# Editing a minibinder against a single-stranded DNA-binding protein

The target is the single-stranded DNA-binding protein of Ancylothrix sp. D3o.

Target sequence: MSVNSCLLIGRLGQEPQTKTFAGGSQVTEFSLAVKRLGRETPDWFNIQAWGKTSDIAGKYLRKGSQVAVAGNLKFDQWPDKTTGDTRWKPVVVCNEIELLGNTGSTETSDVSSDDDDDF

Starting binder, the first template: SYELFQQILNLFREVAIKFLEVDEDKAEEIKLMIYAFEYAAENGEDVIKIMEEEAKAVIKMLEENEELRPYAEEFRRKFDALIEKFKAEQ

Modelled complex:
């Protein structure tokens, strides 16, 4: 038994990417910029959302969206294709997601909120 | 049955590594499949069904790649053997 809990508040740096697999699993991945106290540059975290949180992330998050993520930190370890040495990549597996706001104002170009014509 | 589950995951890892040298997009896709299996097992989803469907996808990927095509039957045989043992322990 171990303790592994990660709570982050930050903004998406790019559009989230969603993938659906043959077996029906769905993942949404995004990068999250988390401000460092007293620093100009953020820390960047890689977030994976599965199942219901994948659907929420893929539907409602956009570049610049602010979110709170609760999850677990894991490290992807894979051989580097050039050297064969183990390469480490931290990933947060998202268990809960809370939308804290949308990018900019949306009231001026008012259409239904789930309408894709409005891009 | 944790050991058998890990052996199935390792079979997928071996294929993902083979793809790293020839098709990184496929390697990443298979890597994500492994994470999907882990998530499914931890959240009470039907991991057997998911693994069986993704095994079909991996076999197709191997068959469609000229360099890796010879590995498709080996993967199918190993997966079929492992998944049958895994089901028997359920």
């Amino acid at each position: 038994m171990s303790v592994n809990s990660c709570l982050l508040i930050g903004r998406l740096g790019q559009e989230p990417q969603t993938k659906t697999f043959a077996g029906g699993s769905q993942v949404t991945e995004f990068s999250l910029a988390v401000k460092r106290l007293g620093r100009e540059t953020p820390d960047w975290f890689n977030i994976q959302a599965w199942g219901k949180t994948s659907d929420i992330a893929g539907k409602y998050l956009r570049k610049g969206s602010q979110v709170a993520v609760a999850g677990n930190l894991k490290f992807d370890q894979w051989p580097d294709k050039t050297t064969g040495d183990t390469r480490w990549k931290p990933v947060v597996v998202c268990n809960e997601i809370e939308l804290l706001g949308n990018t900019g104002s949306t009231e001026t170009s008012d259409v239904s909120s789930d309408d894709d014509d409005d891009f | 049955s944790y050991e058998l589950f890990q052996q199935i995951l390792n079979l997928f890892r071996e294929v993902a590594i083979k793809f790293l040298e020839v098709d990184e997009d496929k390697a990443e896709e298979i890597k994500l499949m492994i994470y999907a299996f882990e998530y499914a097992a931890e959240n009470g989803e039907d991991v057997i069904k998911i693994m069986e469907e993704e095994a079909k996808a991996v076999i197709k990927m191997l068959e469609e790649n000229e360099e890796l095509r010879p590995y498709a039957e080996e993967f199918r045989r190993k997966f079929d053997a492992l998944i049958e043992k895994f089901k028997a322990e359920q």

Every structure and every effect of an edit comes from computational prediction, not measurement.

## 1. What does E54K do in helix 3?

Result: The edit is computed to be strongly unfavorable. The template's Glu54 rests against target Phe21 and Ala22 and hydrogen-bonds to the loop backbone at Ala22 and Gly23. With lysine, the binder cannot be placed reliably, perhaps because this side chain cannot accept those bonds.

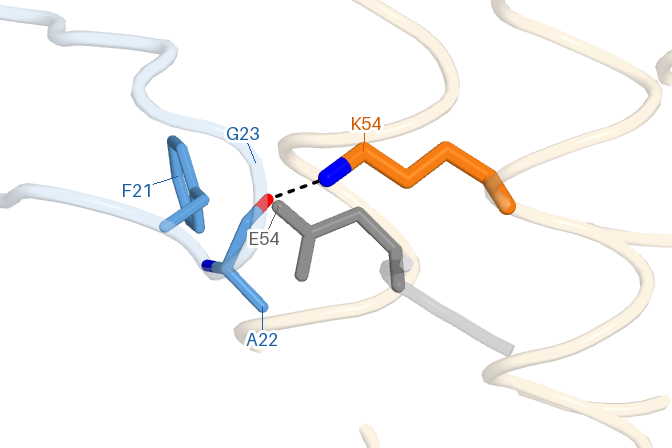
E54K, with the old side chain in gray, the new in orange, and target Phe21, Ala22 and Gly23 in blue. Dashes in these pictures mark polar contacts in a single prediction; the description keeps to bonds found in a majority of the models.

## 2. What happens when Y35F removes a hydroxyl from helix 2?

Result: This is computed to be strongly favorable, and the design becomes the template. Binder residue 35 loses its hydrogen bond to target Asp76 but still touches Trp50, Lys74 and Asp76, adding Gln48, Val91 and Val93. The broader, partly hydrophobic contact probably outweighs the lost bond.

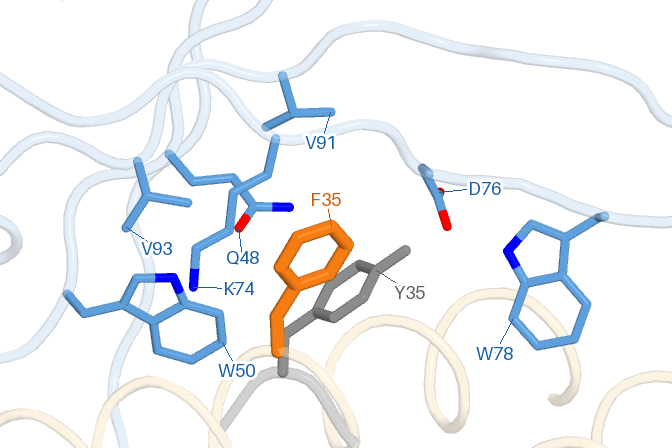
Y35F among target Gln48, Trp50, Lys74, Asp76, Val91 and Val93.

## 3. How does E24D+F35S+A36G fare?

Result: Computed to be favorable, all three edits enter the template. Binder Asp24 forms a salt bridge with target Lys81, where Glu24 had no lasting contact. Binder Ser35 trades the ring's packing for a hydrogen bond to target Lys74, while Gly36 nearly loses touch with target Trp50. The polar links may repay the lost packing, though no edit is isolated.

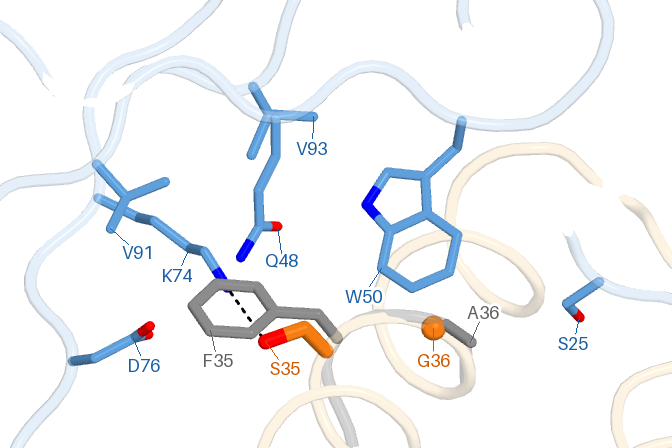
F35S+A36G near target Trp50, Lys74 and Asp76.

## 4. What comes of E21Y+K31R+E53G?

Result: The trio is computed to be unfavorable. Binder Tyr21 reaches target Lys81, Arg31 keeps lysine's contact with target Trp78, and Gly53 only grazes target Ala22 and Gly23. Binder Glu28 also ends up near target Glu29, a possible source of repulsion.

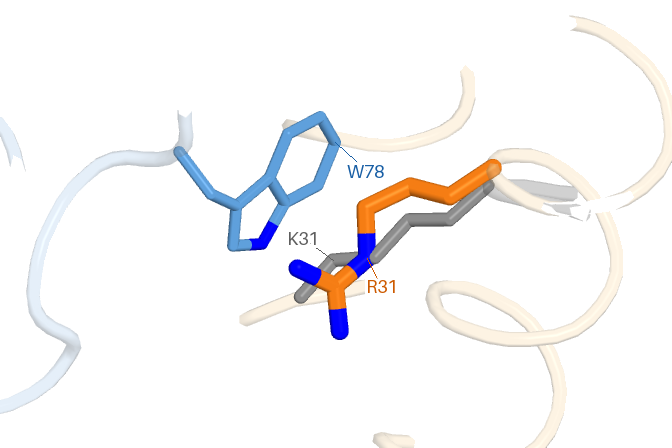
K31R beside target Trp78.

## 5. Where does A16F+K31W+E38Q lead?

Result: These edits are computed to be highly unfavorable. Binder Phe16 still meets target Trp78, but Trp31 leaves it for target Asp76, and Gln38 loses a salt bridge to target Lys74. Binder Arg13, Ile17 and Ile34 also lose Trp78, suggesting that added bulk disrupts the cluster around that ring.

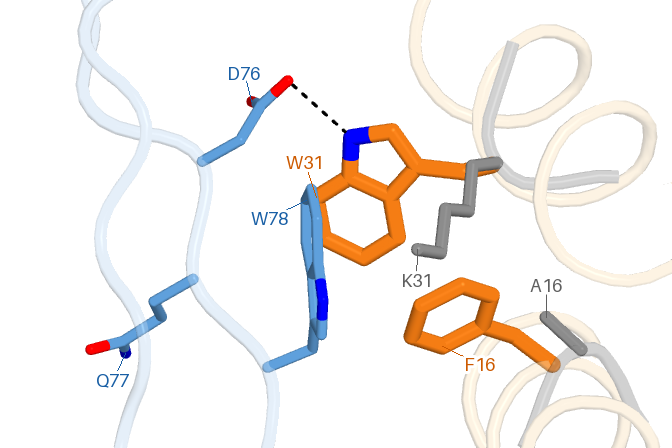
A16F+K31W with target Asp76, Gln77 and Trp78.

## 6. What does K31R do alone?

Result: It is computed to be unfavorable. Binder Arg31 keeps target Trp78 and gains a salt bridge to Asp76, but sits near the target's positive Lys89. Binder Arg13, Ile17 and Ile34 again lose Trp78, so lysine seems to fit this cluster better despite having the same charge.

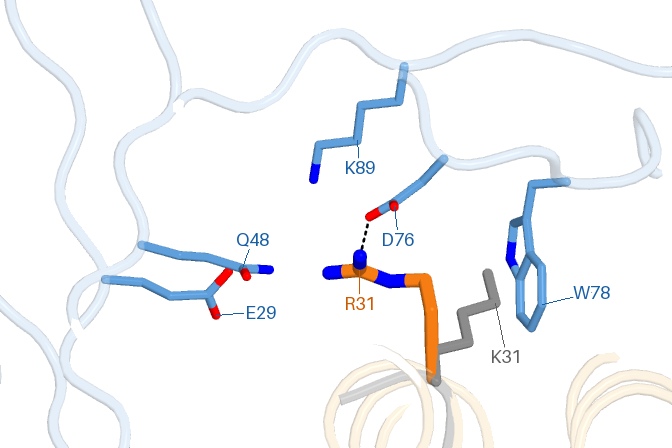
K31R with target Asp76, Trp78 and Lys89.

## 7. How does D24H+E53Q+E54L compare?

Result: Removing these three acids is computed to be very unfavorable. Binder His24 loses the salt bridge to target Lys81, and Gln53 hardly reaches target Gly23. Binder Leu54 still lies against target Phe21 but cannot hydrogen-bond to the loop. The missing polar links are a likely cause.

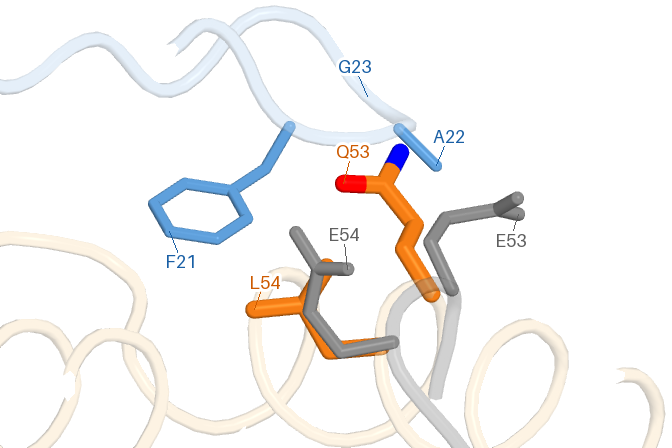
E53Q+E54L beside target Phe21, Ala22 and Gly23.

## 8. What is the effect of E21Y by itself?

Result: The edit is computed to be neutral and is not kept. Tyr21, in the binder's first helix, touches target Lys81 where glutamate had no stable partner, to no evident benefit. This points toward the other edits as the trouble in trial 4.

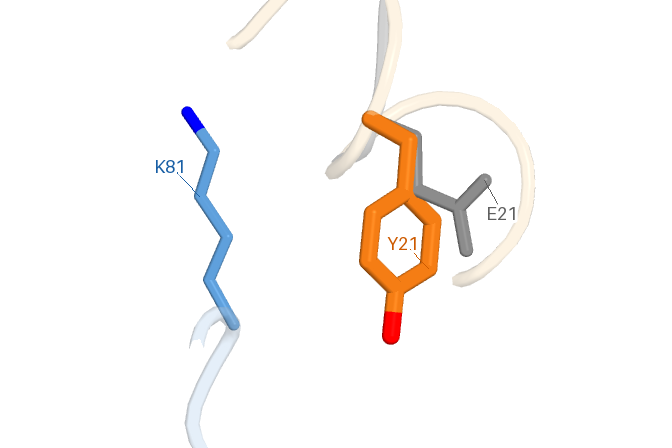
E21Y next to target Lys81.

## 9. What if E54D shortens the side chain?

Result: The change is computed to be neutral, so the template stands. Binder Asp54 gives up packing against target Phe21 and Ala22 but retains the backbone hydrogen bonds to Ala22 and Gly23. Those bonds appear to matter more than the packing.

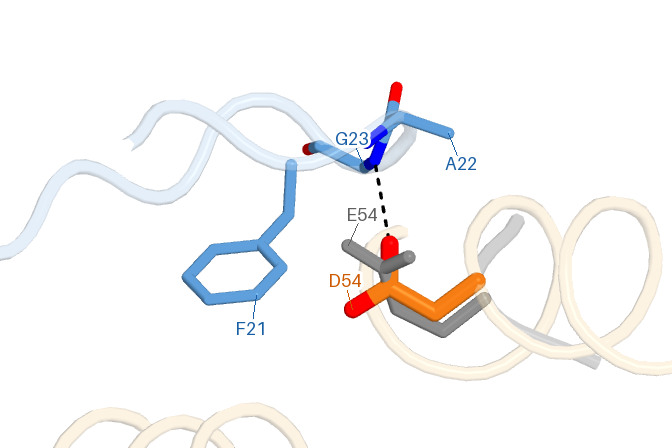
E54D with target Phe21, Ala22 and Gly23.

## 10. How does helix 1 respond to I17V?

Result: Computed to make little difference, the edit is left out. Binder Val17 meets target Trp78 and Pro79 as isoleucine does, so the extra carbon seems dispensable.

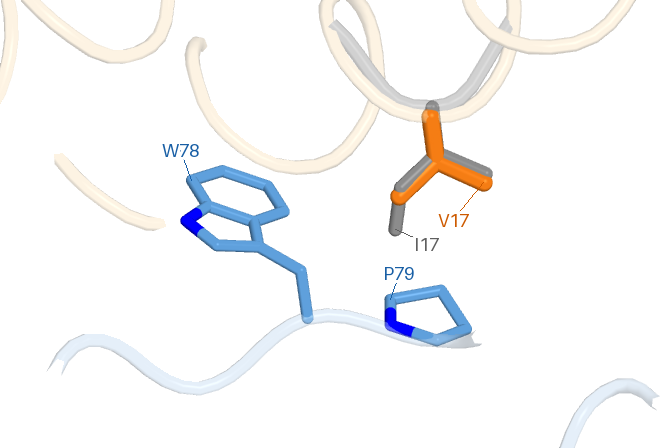
I17V beside target Trp78 and Pro79.

## 11. What does E29D+E53G+E54D do?

Result: Together these are computed to be favorable and give the new template. Binder Asp29 stops packing against target Lys19 but keeps the salt bridge to it and the contact with Phe21. Binder Gly53 only brushes the target loop, while Asp54 preserves the backbone bonds. The contacts do not explain the gain.

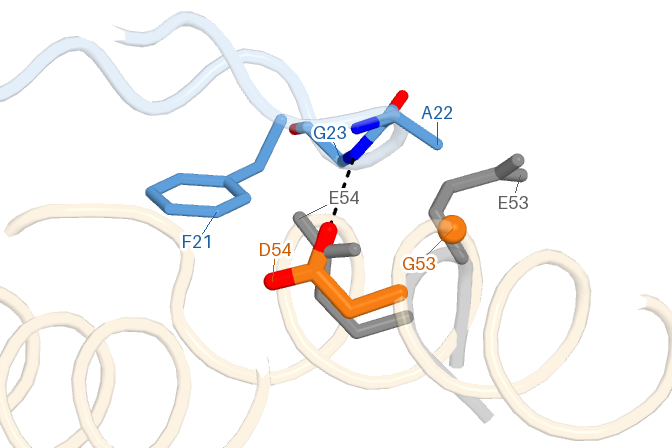
E53G+E54D near target Phe21, Ala22 and Gly23.

## 12. What follows from L20M+Y39F+I50M?

Result: The set is computed to be neutral and is not adopted. Both binder methionines stay at the fringe of the interface, like the residues they replace. Binder Phe39 keeps tyrosine's contacts with target Trp50 and Val93, suggesting that the hydroxyl adds little.

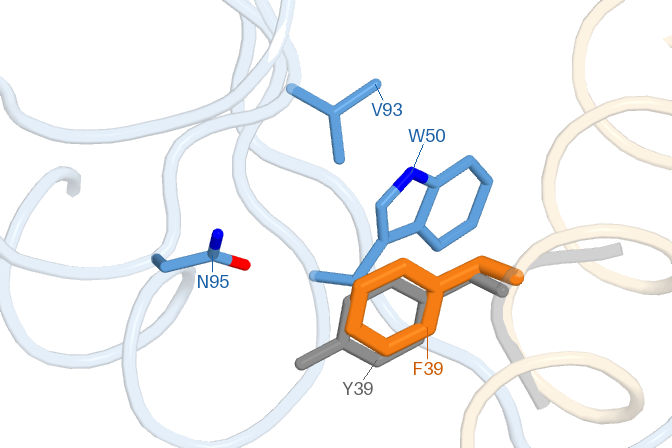
Y39F with target Trp50, Val93 and Asn95.

## 13. What happens when D29N removes a charge?

Result: The effect is computed to be negligible, and the template keeps Asp29. Asparagine replaces the salt bridge to target Lys19 with a hydrogen bond and loses target Phe21, while binder Leu32 gains contact with Lys19. A neutral polar partner apparently suffices.

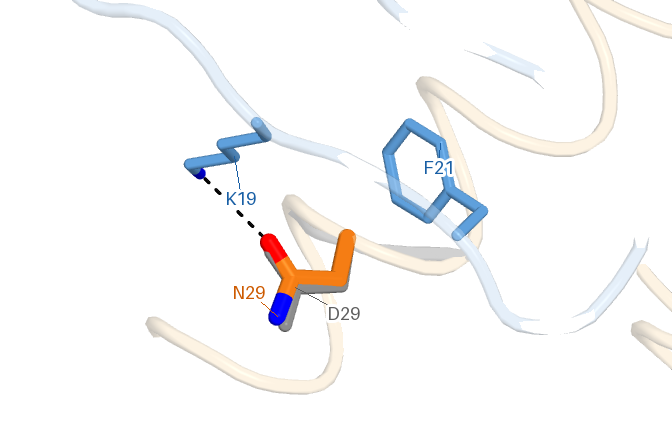
D29N beside target Lys19 and Phe21.

## 14. How does A16E+I34M+D54E turn out?

Result: This combination is computed to be strongly unfavorable. Binder Glu16 scarcely reaches target Trp78, and binder Met34, Arg13, Ile17 and Lys31 all lose it. Binder Glu54 still bonds to target Gly23 and served in earlier templates, so the disrupted packing around Trp78 is the likelier cause.

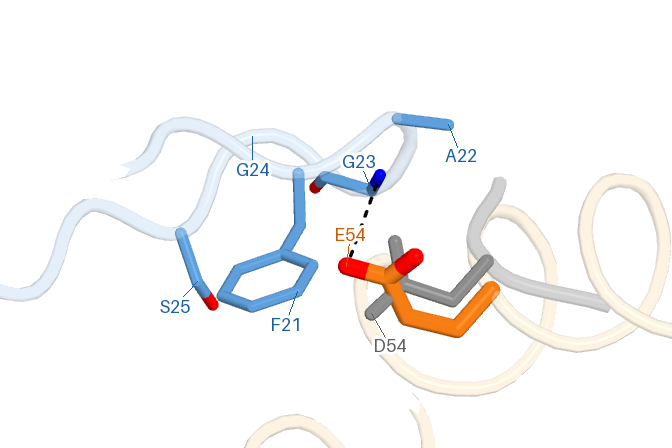
D54E along target Phe21 to Ser25.

## 15. What about K31R+L32Y+Y39L in helix 2?

Result: The edits are computed to be very unfavorable. Binder Tyr32 keeps leucine's contacts with target Phe21 and Glu29, hydrogen-bonds to the latter, and adds Lys19, Val27, Gln48 and Trp50. Binder Arg31 and Leu39 keep their predecessors' partners. The contacts leave the drop unexplained, though K31R alone is unfavorable in trial 6.

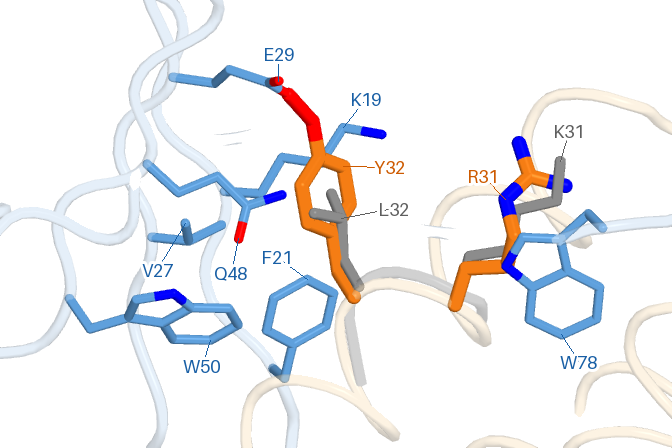
K31R+L32Y among target Lys19, Phe21, Glu29, Trp50 and Trp78.

## 16. What does L32S+I50E+D54I bring?

Result: The outcome is computed to be highly unfavorable. Binder Ser32 keeps target Phe21 but loses target Glu29, and binder Asp29 slips off Phe21. Binder Ile54 forfeits the loop hydrogen bonds. A new bond from binder Glu50 to target Ser25 apparently cannot compensate.

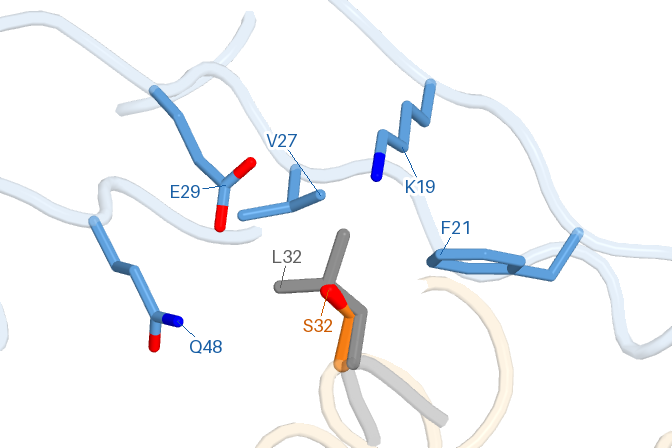
L32S near target Lys19, Phe21 and Glu29.

## What this target wants

The best design comes from trial 11, carries E24D+E29D+Y35S+A36G+E53G+E54D, and is computed to be far more favorable than the start.

Final sequence: SYELFQQILNLFREVAIKFLEVDDDKAEDIKLMISGFEYAAENGEDVIKIMEGDAKAVIKMLEENEELRPYAEEFRRKFDALIEKFKAEQ

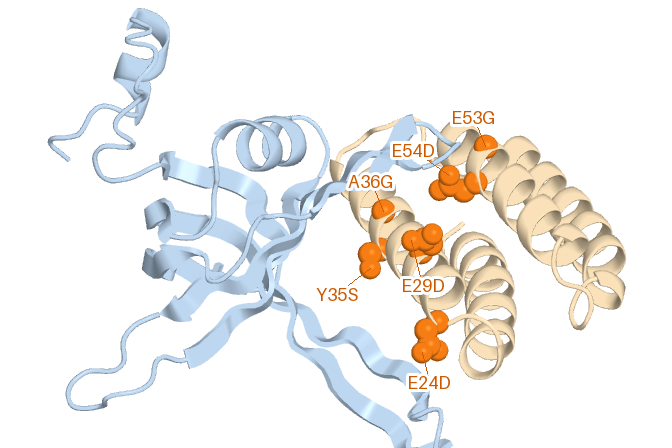
The final complex, with the target in pale blue, the binder in pale orange and side chains that differ from the start as orange spheres.

The predictions favor a snug cluster around target Trp78, built from binder Arg13, Ala16, Ile17, Lys31 and Ile34. Valine is tolerated at 17, but arginine at 31 fares worse, as do combinations that put bulk or charge at 16.

At binder position 54, they favor aspartate or glutamate, hydrogen-bonded to the backbone of target Ala22 and Gly23. Every design with lysine or a hydrophobic residue there does much worse. Nearby, binder Leu32 and Met33 cover target Phe21, and an acid or amide at 29 pairs with target Lys19. Tyrosine and serine at 32 appear only in unfavorable combinations.

Elsewhere, the favored binder sets an aromatic ring at 39 against target Trp50 and Val93, and pairs its Asp24 with target Lys81. At binder position 35, phenylalanine is preferred to tyrosine, while a serine bonded to target Lys74 also serves alongside E24D+A36G. Extra contacts alone do not guarantee better predicted binding.